Target, a DUF370 domain-containing protein from Bacillaceae: MYLHIGEDTLVRTSEIIAILDKESTGFSDVLEEFLARRNQEIVNLSKKEYKSIVITKDQIYYSPLAAGTLKKRSQKLTVQEFPL

Starting nanobody: EVQLLESGGGEVQPGGSLRLSCAASGFTGIPLFSSWYRQAPGKQREWVSTILFFGVTNYAESVKGRFTISRDNAKNTLYLQMSSLRAEDTAVYYCATLIIYLLGDFDGKVYGYWGQGTLVTVKP

A model of the two together, with the target as the first chain:
Amino acid sequence: MYLHIGEDTLVRTSEIIAILDKESTGFSDVLEEFLARRNQEIVNLSKKEYKSIVITKDQIYYSPLAAGTLKKRSQKLTVQEFPL
Amino acid sequence: EVQLLESGGGEVQPGGSLRLSCAASGFTGIPLFSSWYRQAPGKQREWVSTILFFGVTNYAESVKGRFTISRDNAKNTLYLQMSSLRAEDTAVYYCATLIIYLLGDFDGKVYGYWGQGTLVTVKP
Repeated sequence: MYLHIGEDTLVRTSEIIAILDKESTGFSDVLEEFLARRNQEIVNLSKKEYKSIVITKDQIYYSPLAAGTLKKRSQKLTVQEFPL
Repeated sequence: EVQLLESGGGEVQPGGSLRLSCAASGFTGIPLFSSWYRQAPGKQREWVSTILFFGVTNYAESVKGRFTISRDNAKNTLYLQMSSLRAEDTAVYYCATLIIYLLGDFDGKVYGYWGQGTLVTVKP
């Protein structure tokens, strides 16, 4: 199944490794250096400030949606796919 | 405890080659991306190259075509193959690794680690 992560971008939920909140990732100077470089391997889906980082098996995304929002969406999809 | 240990630095003539290594130990998380940085005397630290855990690489313009980053997952070792070395490549080289510890439900904790550095000197 697919999760919408911003700007019409869909990611297969089975390929998602982690969804990190930008503000709750902890303070890491390695991460800050990487993010400050605007690495070309990162697909930026936000036009302004991104709120979350979506890590997949083959791509890293900056999403304008909060990590909690994306996690709730993925739980909703799972329930809808497997009715009891 | 996580440890990153660089090696392979030394003195080399212009046009020469060196291979730097960064051995990582003491973790059970996933190394999401690993990078090389360098700092020349009196200058700010400069990004050199990054490799993502799925193998995608990126390089600073100043080193493209001369440096190659790679990783041996079985040994938990990051490499930087440097060739066509120039005097301006003289610096202390640091490895850095971002590790994620997965907590389920797409949740995880992220930690960054730095090595102590290895000196590369390219003679004039």

The target site combines hydrophobic strand residues (I17, A18, I19, L20, I55, I60), a helical surface (L31, F34, R37, R38, E41), the K57–D58 loop and helical K71. Structures and outcomes here are computed, with no measurements behind them. All substitutions are in the binder.

## Variant 1

The substitutions are T to Y at position 50 and N to Y at position 58, in CDR2. T50 touches target F34; N58 hydrogen-bonds to target E41. Predicted binding is essentially unchanged, so the starting design stays. Both tyrosines hydrogen-bond to target N39, perhaps offsetting the lost bond.

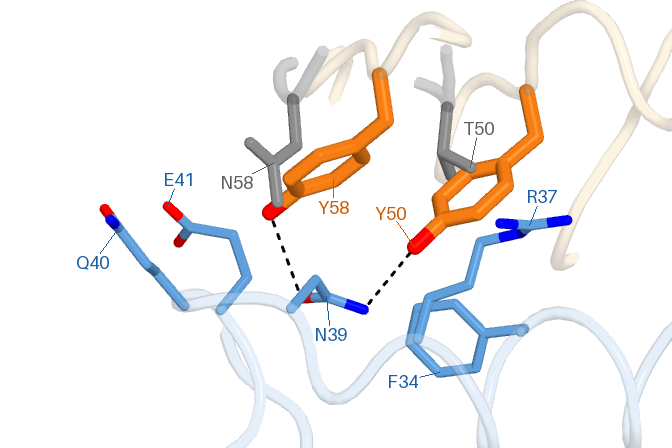
Y50 and Y58 (orange) replace T50 and N58 (gray) near target F34, N39 and E41 (blue). Each close-up shows one of several predicted models, with close polar atoms joined by dashes; the text goes by what most predictions agree on, which may be fewer bonds.

## Variant 2

F to N at position 54 accompanies I to L at position 100, in CDR3. F54 lies against target K57, D58 and Q59; I100 grazes target A18 and L20. The binding prediction is a gain, and both carry forward. N54 hydrogen-bonds to the backbone of target D58, while L100 settles against target A18 and L20. Either the polar loop contact or the closer hydrophobic fit could help.

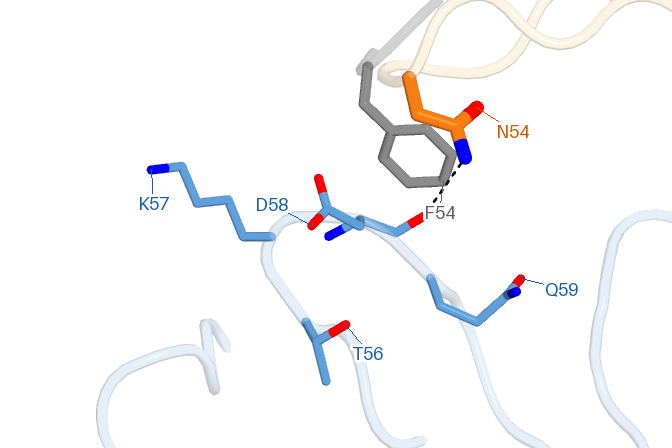
F to N at position 54, near target K57, D58 and Q59.

## Variant 3

Next come L to W at position 100 and V to P at position 110. L100 contacts target A18 and L20; V110 brushes the latter. The modelled binder appears to bind less tightly. W100 keeps those partners, but P110 has none and binder L102 leaves target I17, suggesting that bulk or rigidity disturbs CDR3.

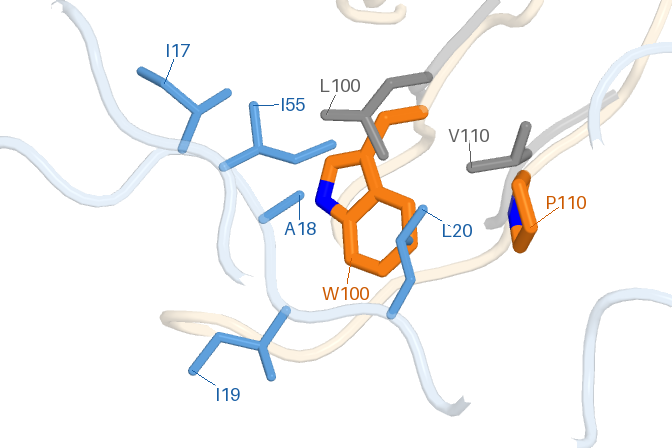
W100 and P110 replace L100 and V110 near target A18 and L20.

## Variant 4

This variant has L to M at position 52 and G to L at position 112. L52 touches target F34 and E41; G112 makes a backbone hydrogen bond to target S28. Modelled in complex, it seems a stronger binder and becomes the best design so far. The pose shifts: M52 contacts target E41 and I60, while binder L112, S35 and Y37 gather around target F34. Burying that ring may explain the gain.

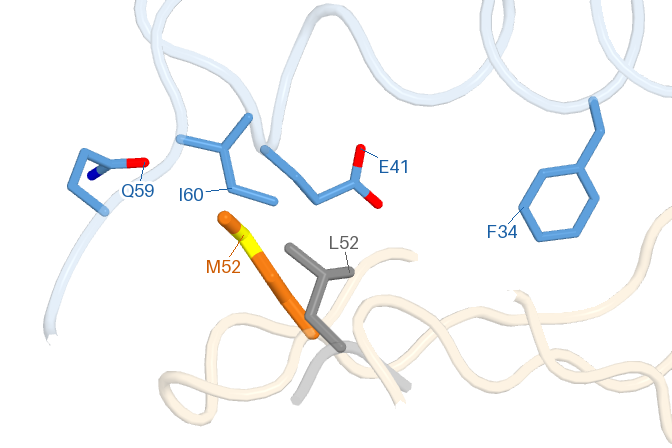
L to M at position 52, near target F34, E41 and I60.

## Variant 5

D to P at position 105 joins L to D at position 112. D105 skims target K71, and L112 rests on target F34. The predicted interaction loses strength against the best design so far. In a shifted pose, D112 hydrogen-bonds to the target backbone but approaches target D29. Charge repulsion and lost hydrophobic packing are plausible costs.

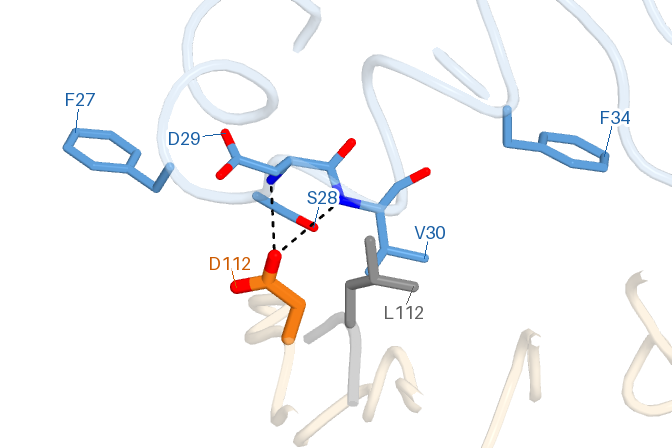
L to D at position 112, near target D29, V30 and F34.

## Variant 6

The substitutions are M to A at position 52 and F to L at position 106. M52 touches target E41 and I60; F106 touches target I16, I19, K71 and S74. Predicted binding is greatly reduced. No reliable pose emerges, so contacts cannot explain this, though alanine may be too short to replace methionine.

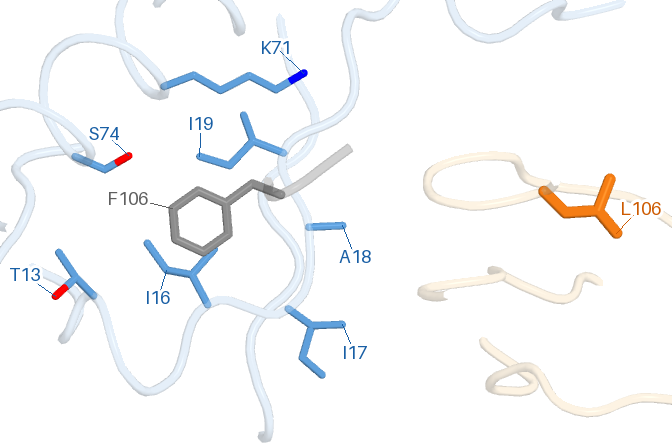
F to L at position 106, overlaid on the earlier pose near target I16, I19 and K71.

## Variant 7

G to P at position 108 comes with L to G at position 112. G108 grazes target L20; L112 contacts target F34. The binding prediction is a large loss. The binder's placement is uncertain, but proline may distort CDR3 while glycine removes a packing side chain.

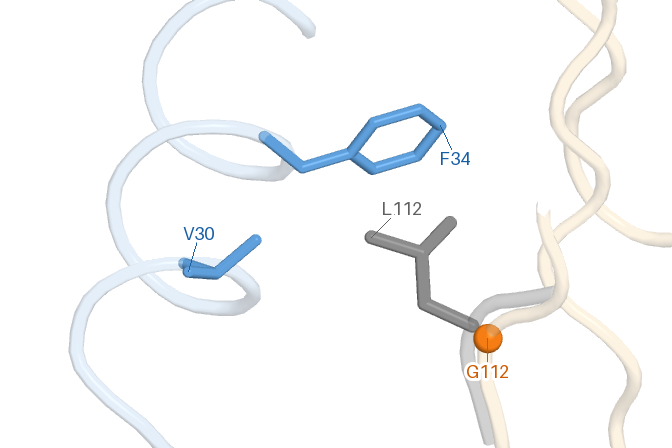
L to G at position 112, overlaid on the earlier pose near target V30 and F34.

## Variant 8

CDR2 receives F to K at position 53 and N to Y at position 54. F53 spans target K57 through I60; N54 bonds to the backbone of target D58. The modelled binder appears to bind far less tightly. K53 finds no stable partner, and Y54 meets target K57 and D58 without the hydrogen bond. Both probably loosen the hold on this loop.

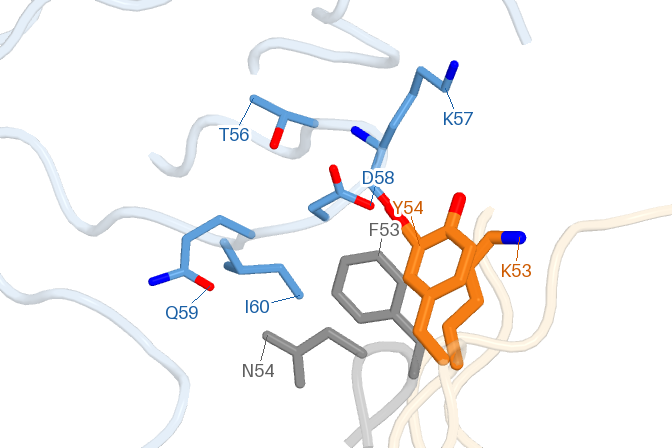
K53 and Y54 replace F53 and N54 near target K57 through I60.

## Variant 9

F to E at position 33, in CDR1, accompanies F to T at position 106. F33 touches target F34, R38, I42 and I60; F106 pairs its backbone with target I19. Modelled in complex, the variant seems about equally strong and is not kept. The pose shifts, with E33 forming salt bridges to target R37 and R38, and T106 pairing with the backbone of target D21. Polar contacts may compensate for lost aromatic packing.

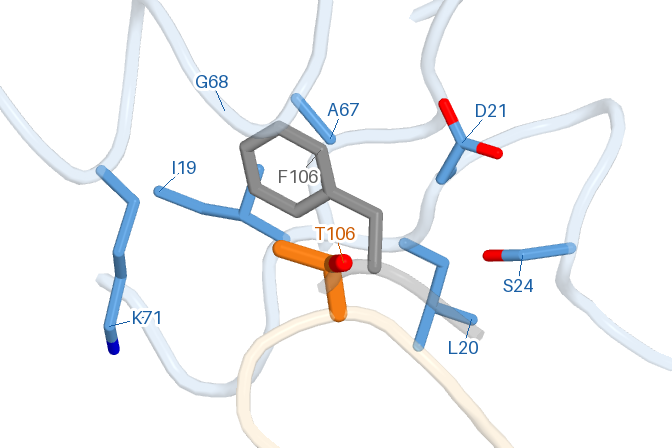
F to T at position 106, near target I19, D21 and A67, with the old binder overlaid on the new pose.

## Variant 10

Next are M to S at position 52 and N to R at position 54. M52 contacts target E41 and I60; N54 bonds to target D58. The predicted interaction loses strength. S52 hydrogen-bonds to target E41, and R54 forms a salt bridge with it while keeping the loop bond. These may not repay the lost methionine packing.

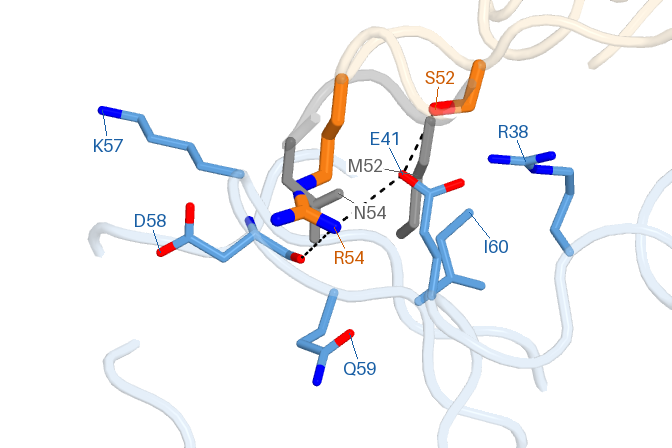
S52 and R54 replace M52 and N54 near target E41, D58 and I60.

## Variant 11

N to T at position 54 joins L to F at position 100. N54 bonds to target D58; L100 sits against target A18, L20 and I55. The variant shows sharply reduced predicted binding. Without a dependable pose, threonine's shorter reach and phenylalanine's bulk are only possible causes.

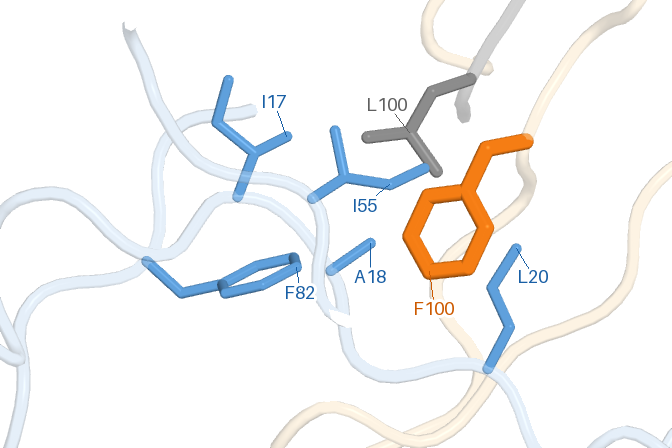
L to F at position 100, near target A18, L20 and I55.

## Variant 12

This variant carries F to M at position 53 and L to Y at position 112. F53 lines target K57 through I60; L112 meets target F34. The binding prediction is a large loss. No pose is trustworthy, though both sites may be sensitive to side-chain shape.

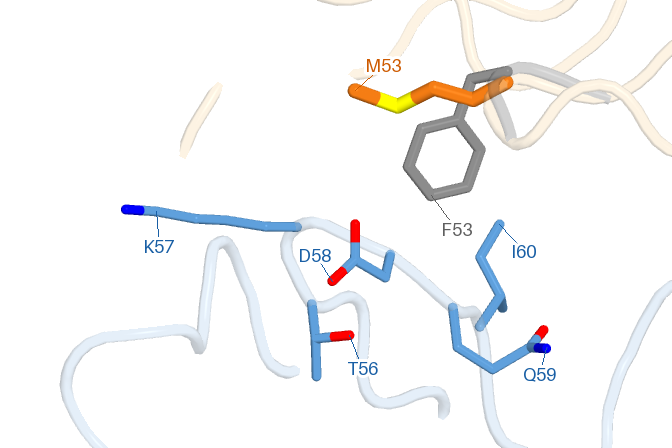
F to M at position 53, overlaid on the earlier pose near target K57 through I60.

## Variant 13

S to D at position 35 accompanies L to Y at position 100. S35 touches target F34; L100 touches target A18, L20 and I55. The binder is expected to bind much less tightly. D35 gains a salt bridge to target R38, but Y100 misses target I55 and binder L102 leaves target I17. An oversized ring or a partly buried charge could be responsible.

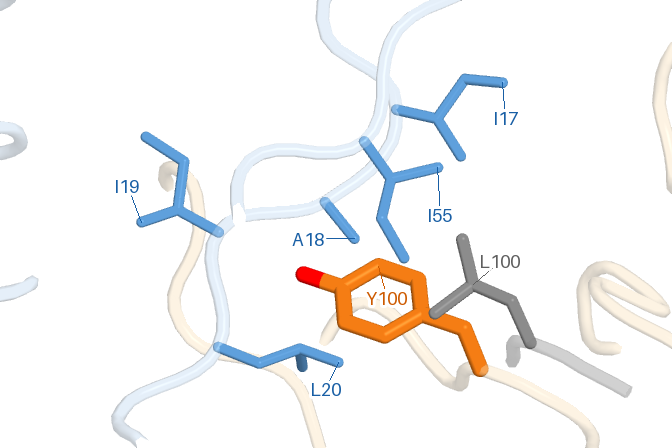
L to Y at position 100, near target A18, L20 and I55.

## Variant 14

The substitutions are L to M at position 32 and K to I at position 109. L32 contacts target I55 and I60; K109 brushes target S24 and T25. Modelled in complex, the variant seems a weaker binder. M32 retains only target I55 and I109 makes no lasting contact, so reduced strand packing may be the cost.

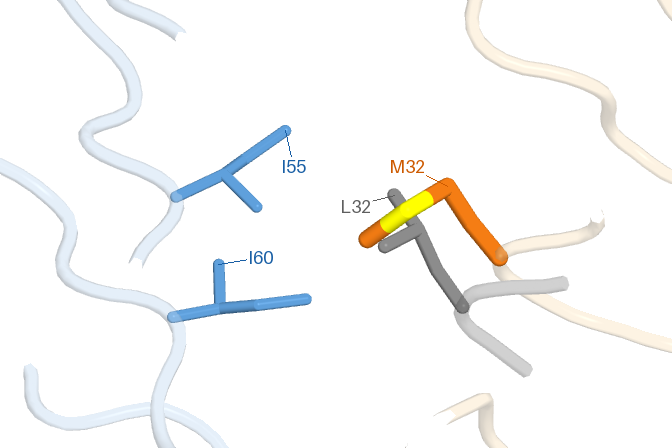
L to M at position 32, near target I55 and I60.

## Variant 15

D to E at position 107 joins L to Y at position 112. D107 forms a salt bridge with target K71; L112 rests on target F34. The predicted interaction loses much of its strength. The pose is unresolved, but both variants containing Y112 fare badly, hinting that tyrosine fits poorly there.

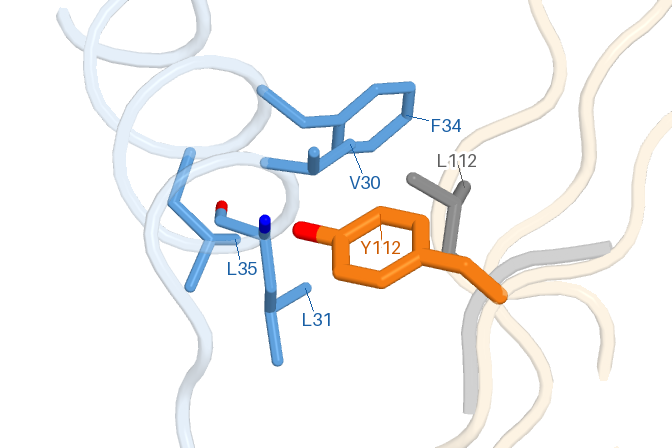
L to Y at position 112, overlaid on the earlier pose near target L31 and F34.

## Variant 16

F to L at position 106 comes with Y to E at position 111. F106 contacts target I16, I19, K71 and S74; Y111 has no consistent partner. Predicted binding improves, and both carry forward. L106 keeps target I16, K71 and the backbone bond to I19, while E111 remains unengaged. Binder N58 gains a hydrogen bond to target E41, but contacts at the substituted positions do not explain the improvement.

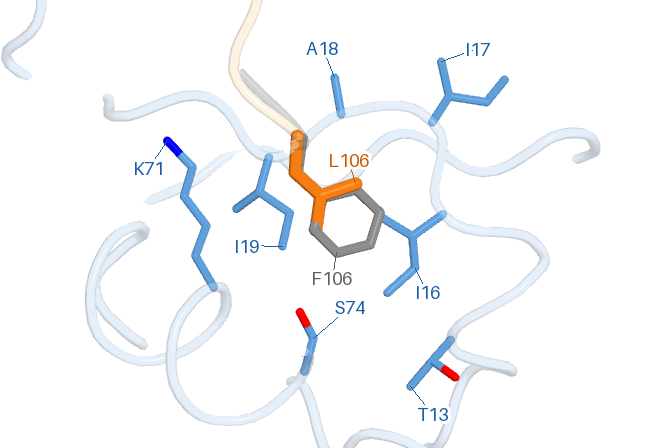
F to L at position 106, near target I16, I19 and K71.

## Variant 17

Next come M to Y at position 52 and L to E at position 112. M52 touches target E41, Q59 and I60; L112 touches target L31 and F34. The binding prediction is a large loss. The pose shifts, with Y52 hydrogen-bonding to target N39 and E112 to target S28. These bonds seem poor replacements for hydrophobic packing.

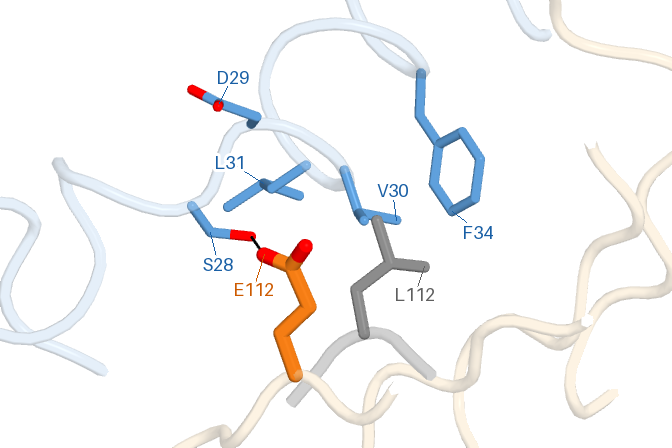
L to E at position 112, near target S28, V30 and F34.

## Variant 18

F to W at position 53 accompanies L to Y at position 102. F53 contacts target K57, Q59 and I60; L102 contacts target I17. The modelled binder appears to bind far less tightly. Both keep their partners, and W53 adds hydrogen bonds to the backbone of target T56 and K57. However, binder L32, F33 and T50 lose contacts, so the larger side chains may unsettle the wider interface.

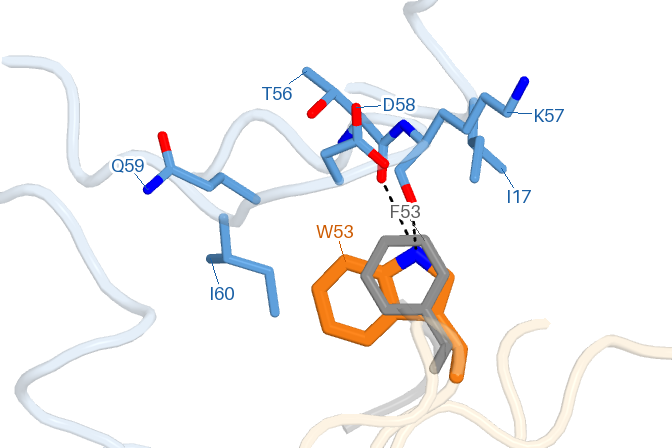
F to W at position 53, near target T56 through I60.

## What the predictions favor

The best design overall is variant 16: EVQLLESGGGEVQPGGSLRLSCAASGFTGIPLFSSWYRQAPGKQREWVSTIMFNGVTNYAESVKGRFTISRDNAKNTLYLQMSSLRAEDTAVYYCATLILYLLGDLDGKVELYWGQGTLVTVKP

It carries M52, N54, L100, L106, E111 and L112, and is predicted to bind far better than the start, with a confidently modelled interface. The substitutions arrive in pairs, so none earns sole credit.

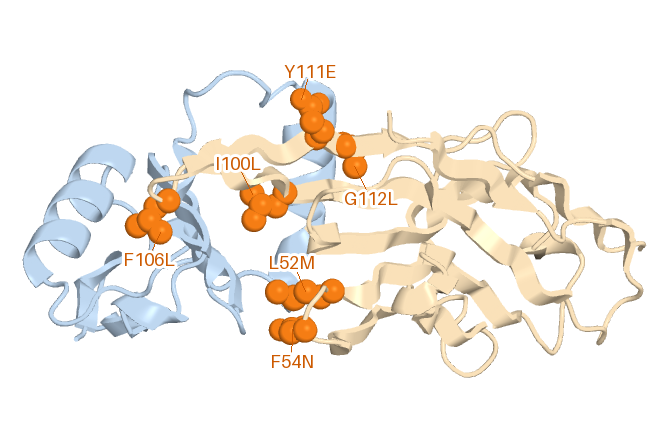
The final complex, with the target pale blue, the binder pale orange and substituted side chains as orange spheres.

The predictions favor medium-sized aliphatic side chains on the target's hydrophobic surfaces: binder L32, M52, L100 and L102 on the strands, L106 beside target I16, and L98 and L112 on target L31 and F34. Phenylalanine suits binder positions 33 and 53, though E33 is tolerated together with T106. Polar contacts complete the fit: binder N54 and L106 bond to the target backbone at D58 and I19, binder S35 and T50 to target R38, and binder N58 to target E41, while binder D107 pairs with target K71.

Within the pairs tried, the predictions disfavor aromatics at position 100; acids, glycine or tyrosine at 112; small residues or tyrosine at 52; and replacements for F53 or N54. Added hydrogen bonds and salt bridges seldom make up for lost packing.